# Substitutions in a minibinder against a FYVE, RhoGEF and PH domain-containing protein

The target is FYVE, RhoGEF and PH domain-containing protein 5-like isoform X1, from *Notothenia coriiceps*.

Target sequence: MSITQVTVTEEGSISGALQRSKKTKRNWKKLWFLLRDKVLYTYRVQEEKVASESLPLLGFTVKLPEKQWGEEEANVFQLYHKNTLYYSFRAEDTYTAERWVNAMEEATVL

Starting binder: QSKEEEEEALKEADDFADFLLIIFANPNFKDKSEFKAAEKKFDEFIRYYRKALKKDKNNKKLSKTFEFYKKFFRKFIASIRKQ

In silico complex, binder last:
């Protein structure tokens, strides 16, 4: 039995570094994230004990950026709520981006 | 009627989610009055949702949304107490 099937529960609890920018400002800041129980916790560094932000993702939409973003920033994905862009994220590679997109999309619905 | 009450409940859930987004984007509860205001708003949310659910007991989306935010807020309170 592969640990990967139990990892679906663990991948509902995914953590790691991503670059983040508020809205479309494209001023990327490397931060540490933990997504657990549909809440995205943000830490300035992995060693912090208290999250600097906690964002419940229920009702958010994960989108890929429009064409003018996407081709130079292939590993970028965005969180929207009520047609408002909240955050853009950039992963180090496509595999990492896909894992985060899938996990966040699961967290946006019950 | 029932449709009107569902629309009010969804609007109230929306308002509470917006309130949570404001709180958790800026988690600076520096004094007890701000924390107490958040608890009062949460109590109002609980009362409103219970009223709406009494009239539409089979609305699973509304019920699950209510339970999610209730659980989230309780975890937030526990997190603050550990600081």

All structures and binding effects described here are computed, not measured.

## Trial 1: K64Q, F72H

In the starting binder, which is the first baseline, Lys64 rests on target Leu110, and Phe72 on target Val39, Ser54 and Pro56. K64Q with F72H is predicted to be harmful, and no reliable binding pose emerges. Polar histidine probably suits the valine and proline less well than phenylalanine does.

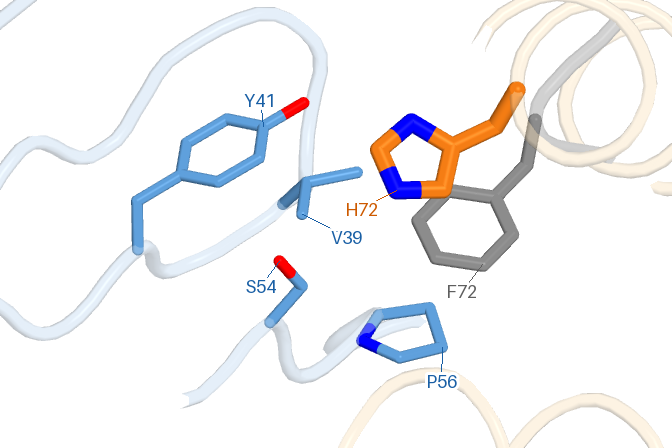
F72H overlaid on the baseline pose, with the old side chain gray, the new one orange, and target Val39, Tyr41, Ser54 and Pro56 blue. Each close-up shows one of several predicted models, with close polar atoms joined by dashes; only those that persist from model to model count as bonds in the text.

## Trial 2: L21F, K61P

L21F enlarges a leucine lying against target Pro56, Phe60 and His81, while K61P replaces a lysine grazing target Leu110. The pair is predicted to be harmful, leaving the binder's placement uncertain. Phenylalanine may crowd its site, or proline may disrupt the binder's third helix.

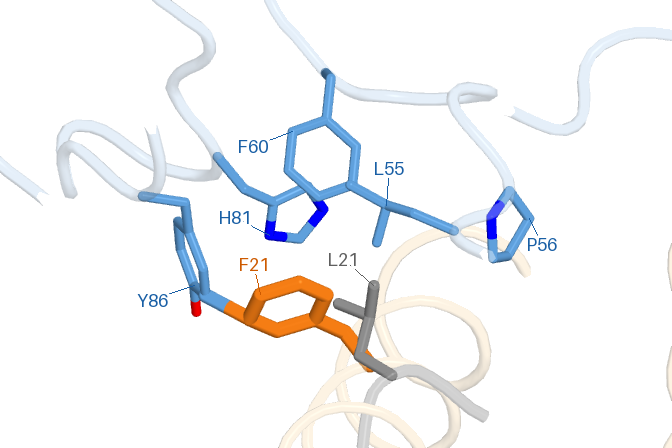
L21F beside target Pro56, Phe60 and His81.

## Trial 3: D14E, K64Y, Y69W

Binder Asp14 forms a salt bridge with target Lys82, while Lys64 and Tyr69 meet target Leu110 and Leu58, respectively. Enlarging all three is predicted to be harmful. Without a dependable model of the complex, excess bulk is only a possible cause.

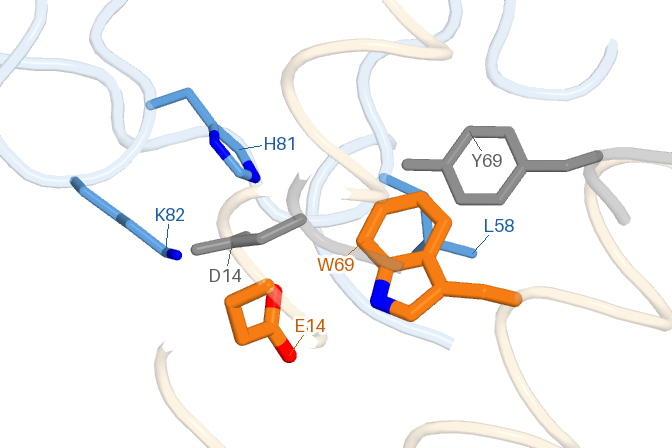
D14E and Y69W with target Leu58, His81 and Lys82.

## Trial 4: D14K, F24H, K75W

Binder Asp14 pairs with target Lys82, Phe24 brushes target Ser54 and Pro56, and Lys75 just reaches target Asp37. Together the substitutions are predicted to be harmful, and the pose is unresolved. Charge is a plausible reason, since D14K would set two lysines face to face.

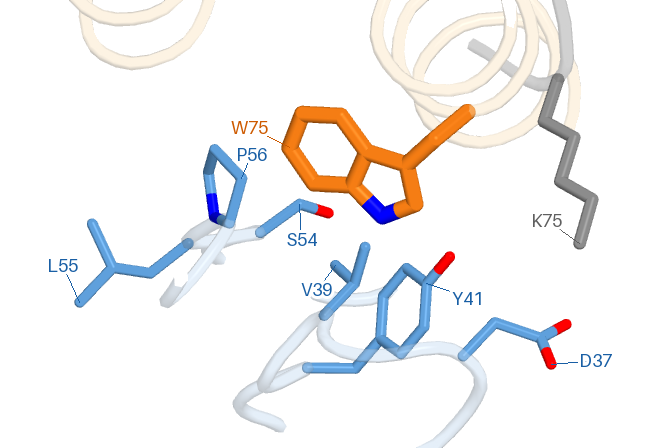
K75W overlaid on the baseline pose near target Asp37, Val39 and Tyr41.

## Trial 5: D18S, K75R

Binder Asp18 also forms a salt bridge with target Lys82, and Lys75 lightly contacts target Asp37. D18S with K75R is predicted to be harmless, though no improvement, so the baseline stays. Ser18 loses the bridge and only grazes target His81, while Arg75 gains a bridge to target Asp37. The two effects may cancel.

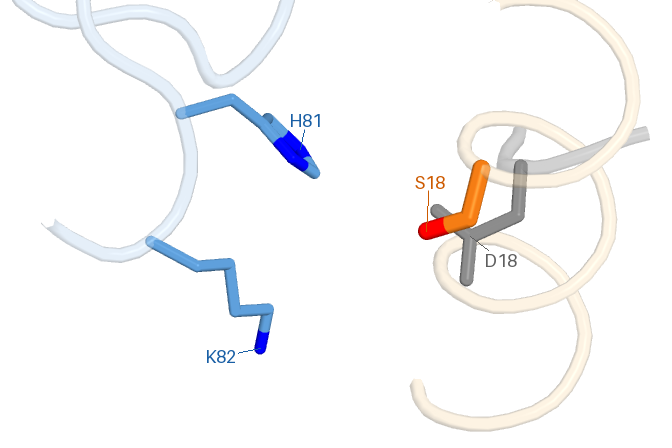
D18S beside target His81 and Lys82.

## Trial 6: L21E, Y69V, Q83E

Binder Leu21 nestles against target Pro56, Phe60 and His81, Tyr69 against target Leu58, and Gln83 against target Val50. This set is predicted to be harmful and yields no convincing complex. Burying glutamate's charge in a largely nonpolar site is one likely cost.

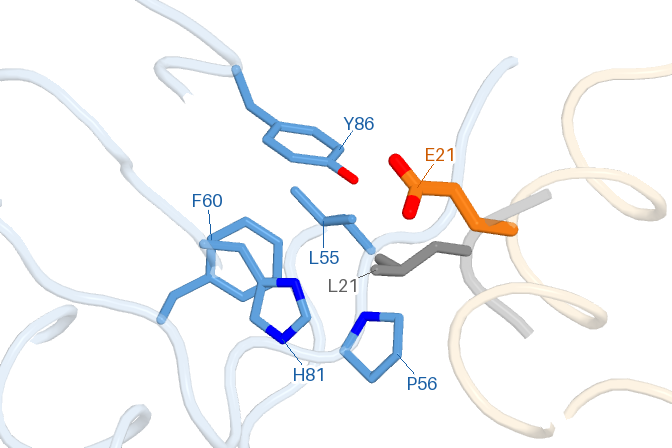
L21E overlaid on the baseline pose among target Pro56, Phe60 and His81.

## Trial 7: P27L, K75Y

Pro27, in a binder loop, skims target Ser52, and Lys75 skims target Asp37. Exchanging them for leucine and tyrosine is predicted to be harmful. No trustworthy pose results, and the faint original contacts do not explain why.

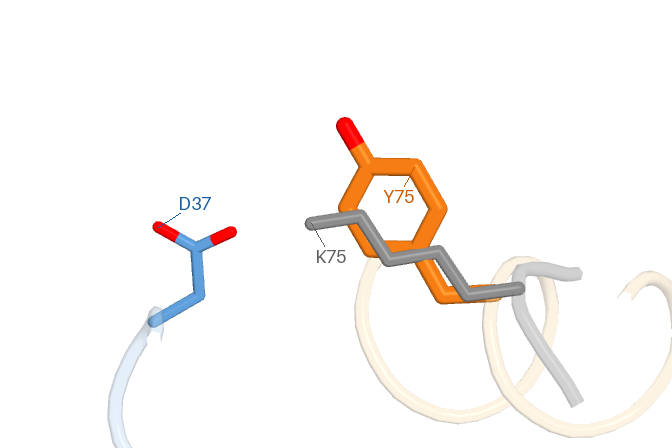
K75Y overlaid on the baseline pose beside target Asp37.

## Trial 8: F24I, F68L, F72L

Three binder rings become aliphatic side chains. Phe24 grazes target Ser54 and Pro56; Phe68 covers target Lys38, Pro56 and Leu58; and Phe72 covers target Val39, Ser54 and Pro56. The change is predicted to be harmful, with no clear docking arrangement. Hydrophobicity alone may be insufficient around target Pro56, as proline often favors flat aromatic partners.

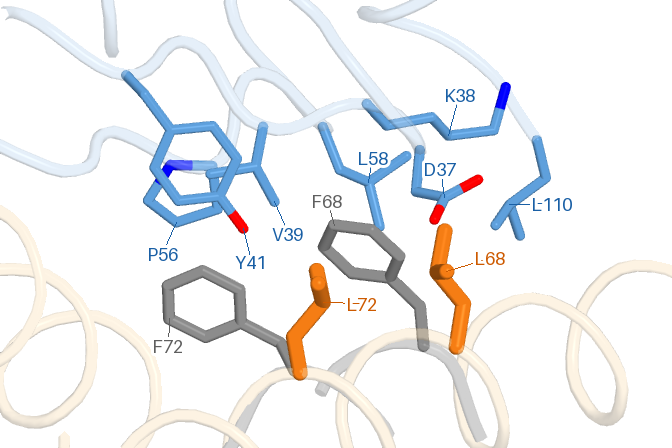
F68L and F72L overlaid on the baseline pose near target Lys38, Val39, Pro56 and Leu58.

## Trial 9: D14A, F68Y, Y69V

Binder Asp14 bridges to target Lys82, Phe68 lies on target Lys38, Pro56 and Leu58, and Tyr69 shares that leucine. The combination is predicted to be harmful, and the binder cannot be placed reliably. The lost charge, the added hydroxyl or the lost ring could each contribute.

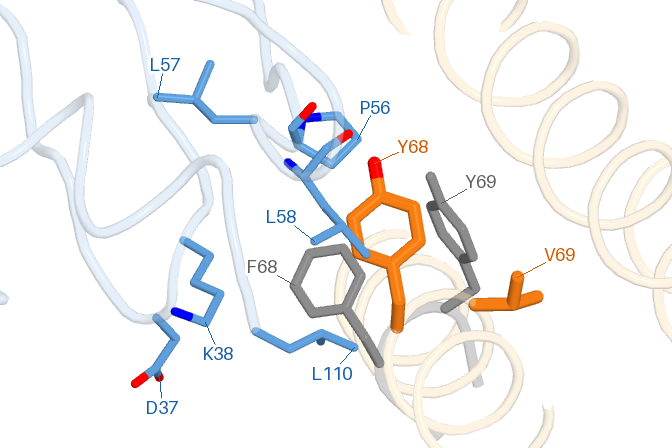
F68Y and Y69V overlaid on the baseline pose near target Lys38, Pro56 and Leu58.

## Trial 10: L21V, A25T

On the binder's first helix, Leu21 contacts target Pro56, Phe60 and His81, while Ala25 scarcely reaches target Glu53. L21V with A25T is predicted to be helpful. Val21 now meets target Phe60, His81 and Tyr86, and Thr25 sits against target Tyr86 and Tyr87. These compact, branched side chains appear to fit the aromatic patch together, and both enter the baseline.

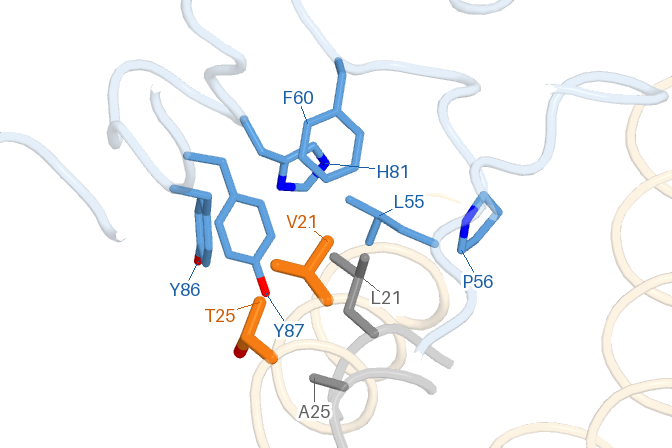
L21V and A25T with target Phe60, His81, Tyr86 and Tyr87.

## Trial 11: T25Y, F72Q

Binder Thr25 leans on target Tyr86 and Tyr87, and Phe72 on target Val39 and Pro56. T25Y with F72Q is predicted to be very harmful, leaving no credible pose. Tyrosine may be too large for the first site, and glutamine too polar for the second.

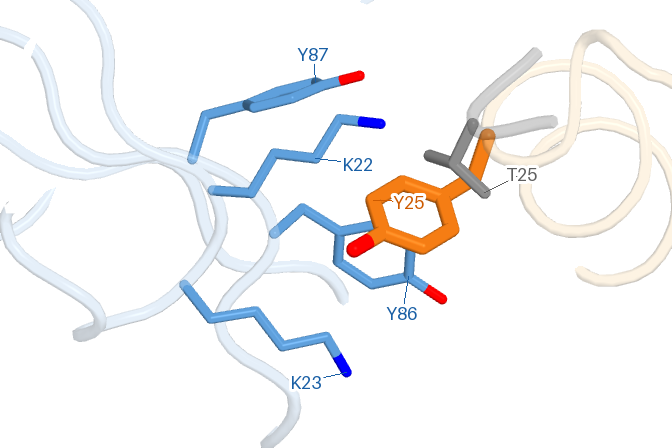
T25Y near target Lys22, Lys23, Tyr86 and Tyr87.

## Trial 12: F68Y, S79I, Q83N

Binder Phe68 rests on target Lys38, Pro56 and Leu58, whereas Ser79 and Gln83 have no steady partner in this baseline. The three substitutions are predicted to be harmful. The pose is too uncertain for contacts to reveal a cause.

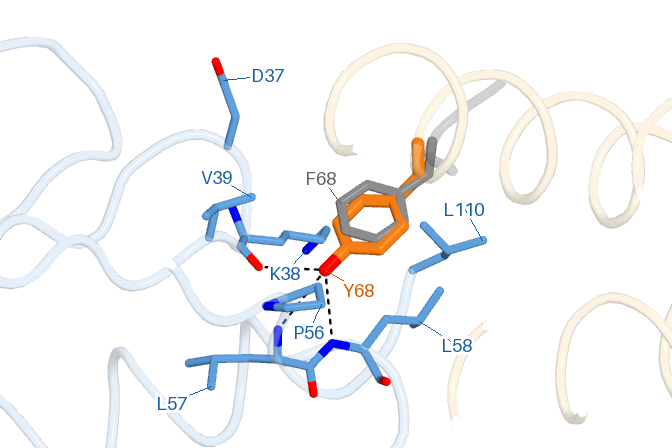
F68Y beside target Lys38, Pro56, Leu58 and Leu110.

## Trial 13: K3R, F24A, F68Y

Binder Lys3 makes no lasting contact; Phe24 brushes target Glu53, Ser54 and Pro56; and Phe68 covers target Lys38, Pro56 and Leu58. This combination is predicted to be very helpful, and all three substitutions join the baseline.

Tyr68 retains the ring's packing and adds hydrogen bonds to the backbone of target Lys38, Leu57 and Leu58. Ala24 lightly touches target Ser54, Leu55 and Pro56, binder Phe72 gains contact with target Ser54 and Leu55, and binder Arg3 has no steady partner. Because F68Y also appears in trials 9 and 12, its value seems to depend on context. Shrinking residue 24 may let the binder settle so that the hydroxyl reaches the backbone, but no variant isolates this.

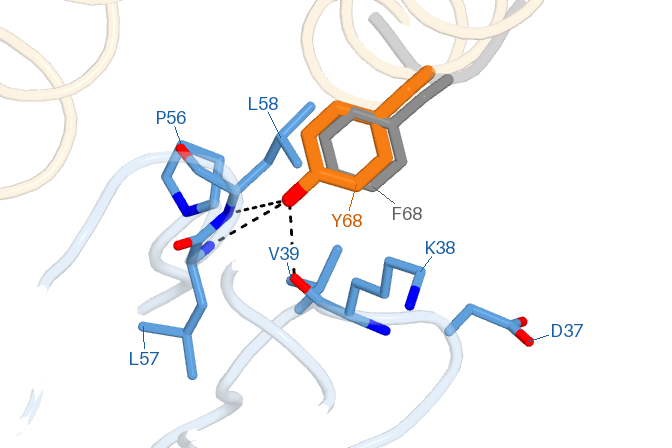
F68Y with target Lys38, Pro56, Leu57 and Leu58.

## Trial 14: E12Y, F76L

Binder Glu12 has no consistent target contact, and Phe76 only grazes target Ser54. E12Y with F76L is predicted to be harmful. The contacts at both positions are unchanged and offer no explanation.

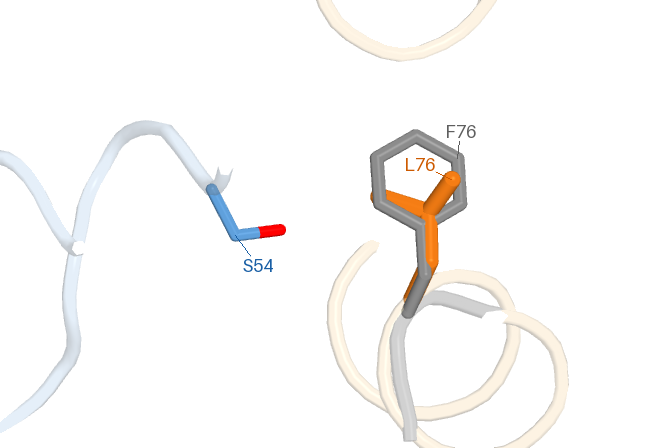
F76L beside target Ser54.

## Trial 15: D18S, F76L, R81K

Binder Asp18 lies against target Lys82 in a salt bridge, Phe76 skims target Ser54, and Arg81 lacks a steady partner. Replacing them is predicted to be harmful. Ser18 merely brushes target His81 and Lys82, while contacts at the other two positions stay the same. Unlike in trial 5, no new bridge offsets the lost one, although F76L, shared with trial 14, could also be responsible.

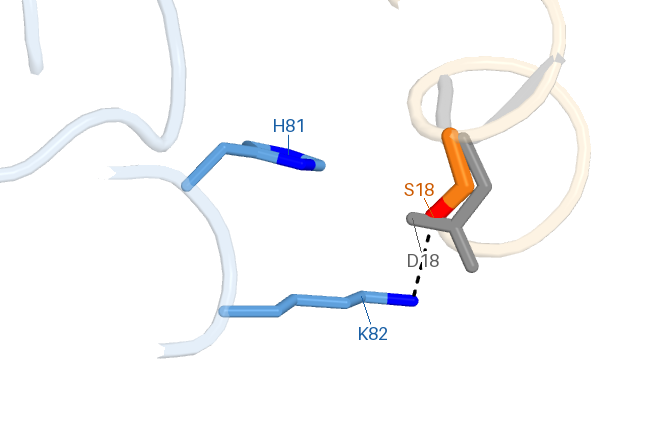
D18S with target His81 and Lys82.

## Trial 16: D14I, Y69V

Binder Asp14 pairs with target Lys82, and Tyr69 both rests on target Leu58 and hydrogen-bonds to its backbone. D14I with Y69V is predicted to be very harmful, and no dependable pose remains. A likely reason is that neither nonpolar side chain can reproduce those polar interactions.

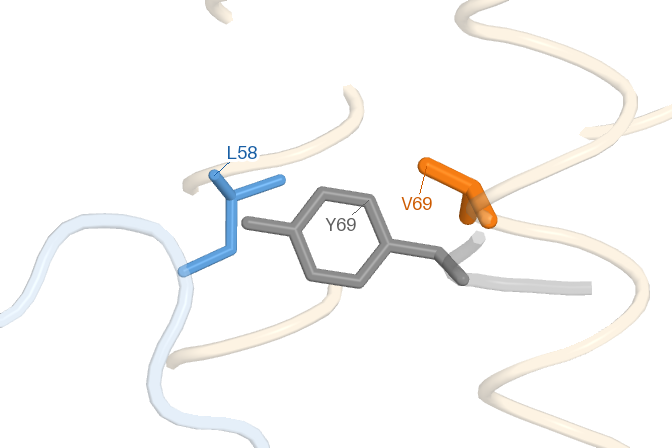
Y69V overlaid on the baseline pose beside target Leu58.

## Trial 17: K64A, K70R

Binder Lys64 now only grazes target Leu110, and Lys70 makes no stable contact. K64A with K70R is predicted to be harmless but brings no gain, so neither is kept. Ala64 still brushes that leucine, and binder Tyr68 picks up contact with target Val39. The long side chain at position 64 seems dispensable.

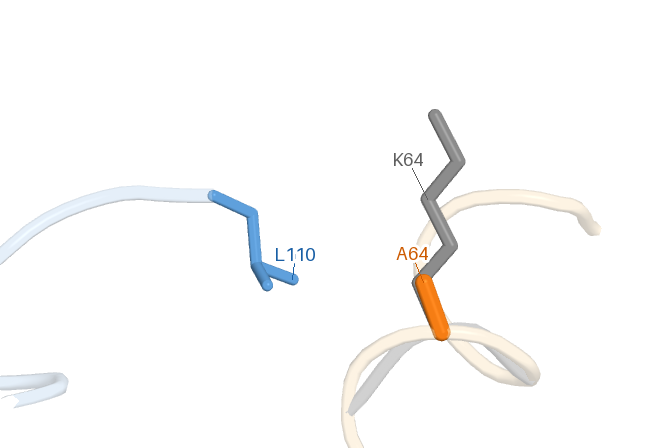
K64A beside target Leu110.

## Trial 18: Y69S, Q83R

Binder Tyr69 holds target Leu58 by packing and a backbone hydrogen bond, while terminal Gln83 just reaches target Ala51 and Ser52. The pair of substitutions is predicted to be very harmful. Ser69 makes no steady contact, and neighboring Tyr68 loses its hydrogen bond to target Leu58. Arg83 bonds to the backbone of target Ala51 and Ser52 and lies against the latter, apparently without making up the loss.

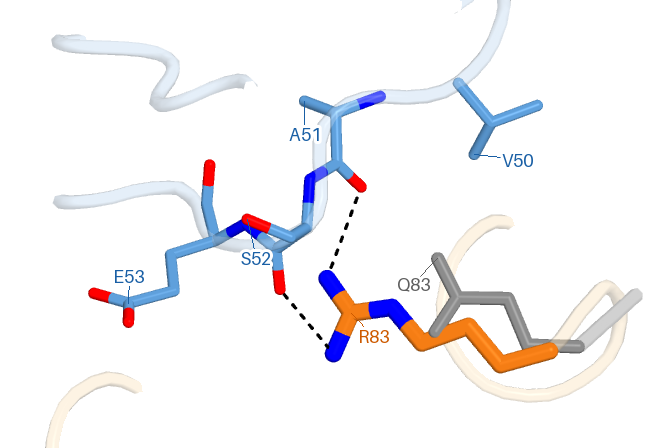
Q83R near target Val50, Ala51, Ser52 and Glu53.

## Trial 19: Y68K, Q83L

Binder Tyr68 covers target Lys38, Pro56 and Leu58 and hydrogen-bonds to the nearby backbone, while Gln83 skims target Ala51 and Ser52. Y68K with Q83L is predicted to be very harmful. The pose shifts, and Lys68 only grazes target Leu110. Binder Thr25 loses target Tyr87, and Phe72 loses target Val39 and Ser54.

New contacts do form: binder Leu83 with target Ala51, Glu53 and Ser54, binder Asp18 with target His81, and binder Tyr69 with target Leu110. They seem a poor exchange for a tyrosine that probably anchors the pose.

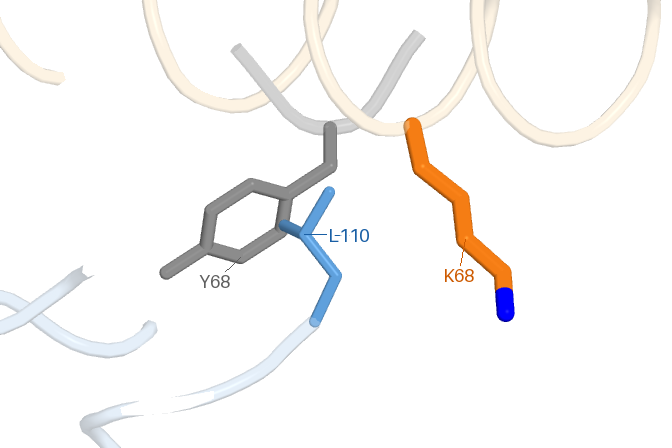
Y68K near target Leu110, with the baseline binder overlaid on the new pose.

## What the target wants from a binder

The best design comes from trial 13. It carries K3R, L21V, F24A, A25T and F68Y, has a confidently modelled interface, and is predicted to be far better than the start.

Final binder: QSREEEEEALKEADDFADFLVIIATNPNFKDKSEFKAAEKKFDEFIRYYRKALKKDKNNKKLSKTFEYYKKFFRKFIASIRKQ

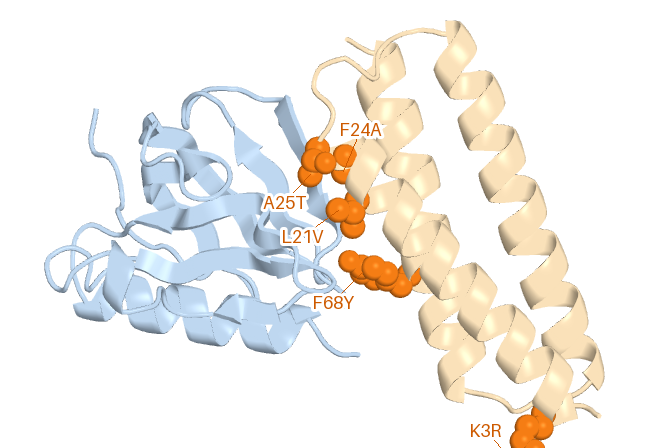
The final complex, with the target pale blue, the binder pale orange, and side chains that differ from the start as orange spheres.

On the binder's third helix, the predictions favor an aromatic cluster. Tyr68 and Tyr69 combine ring packing with hydrogen bonds to the backbone around target Leu58, and Phe72 covers target Val39 and Ser54 through Pro56. Binder Lys75 adds a hydrogen bond to target Tyr41.

On the first helix, they favor compact side chains: Val21 and Thr25 against the patch formed by target Phe60, His81, Tyr86 and Tyr87, with a small alanine at position 24. Binder Asp14 and Asp18 supply negative charge for target Lys82.

The predictions disfavor variants that remove the rings at binder positions 68, 69, 72 or 76, add bulk at 21 or 25, place a charge at 21, or give up Asp14, though each of these changes comes alongside others. Extra contacts at the binder's C-terminus are not predicted to compensate for losing either central tyrosine.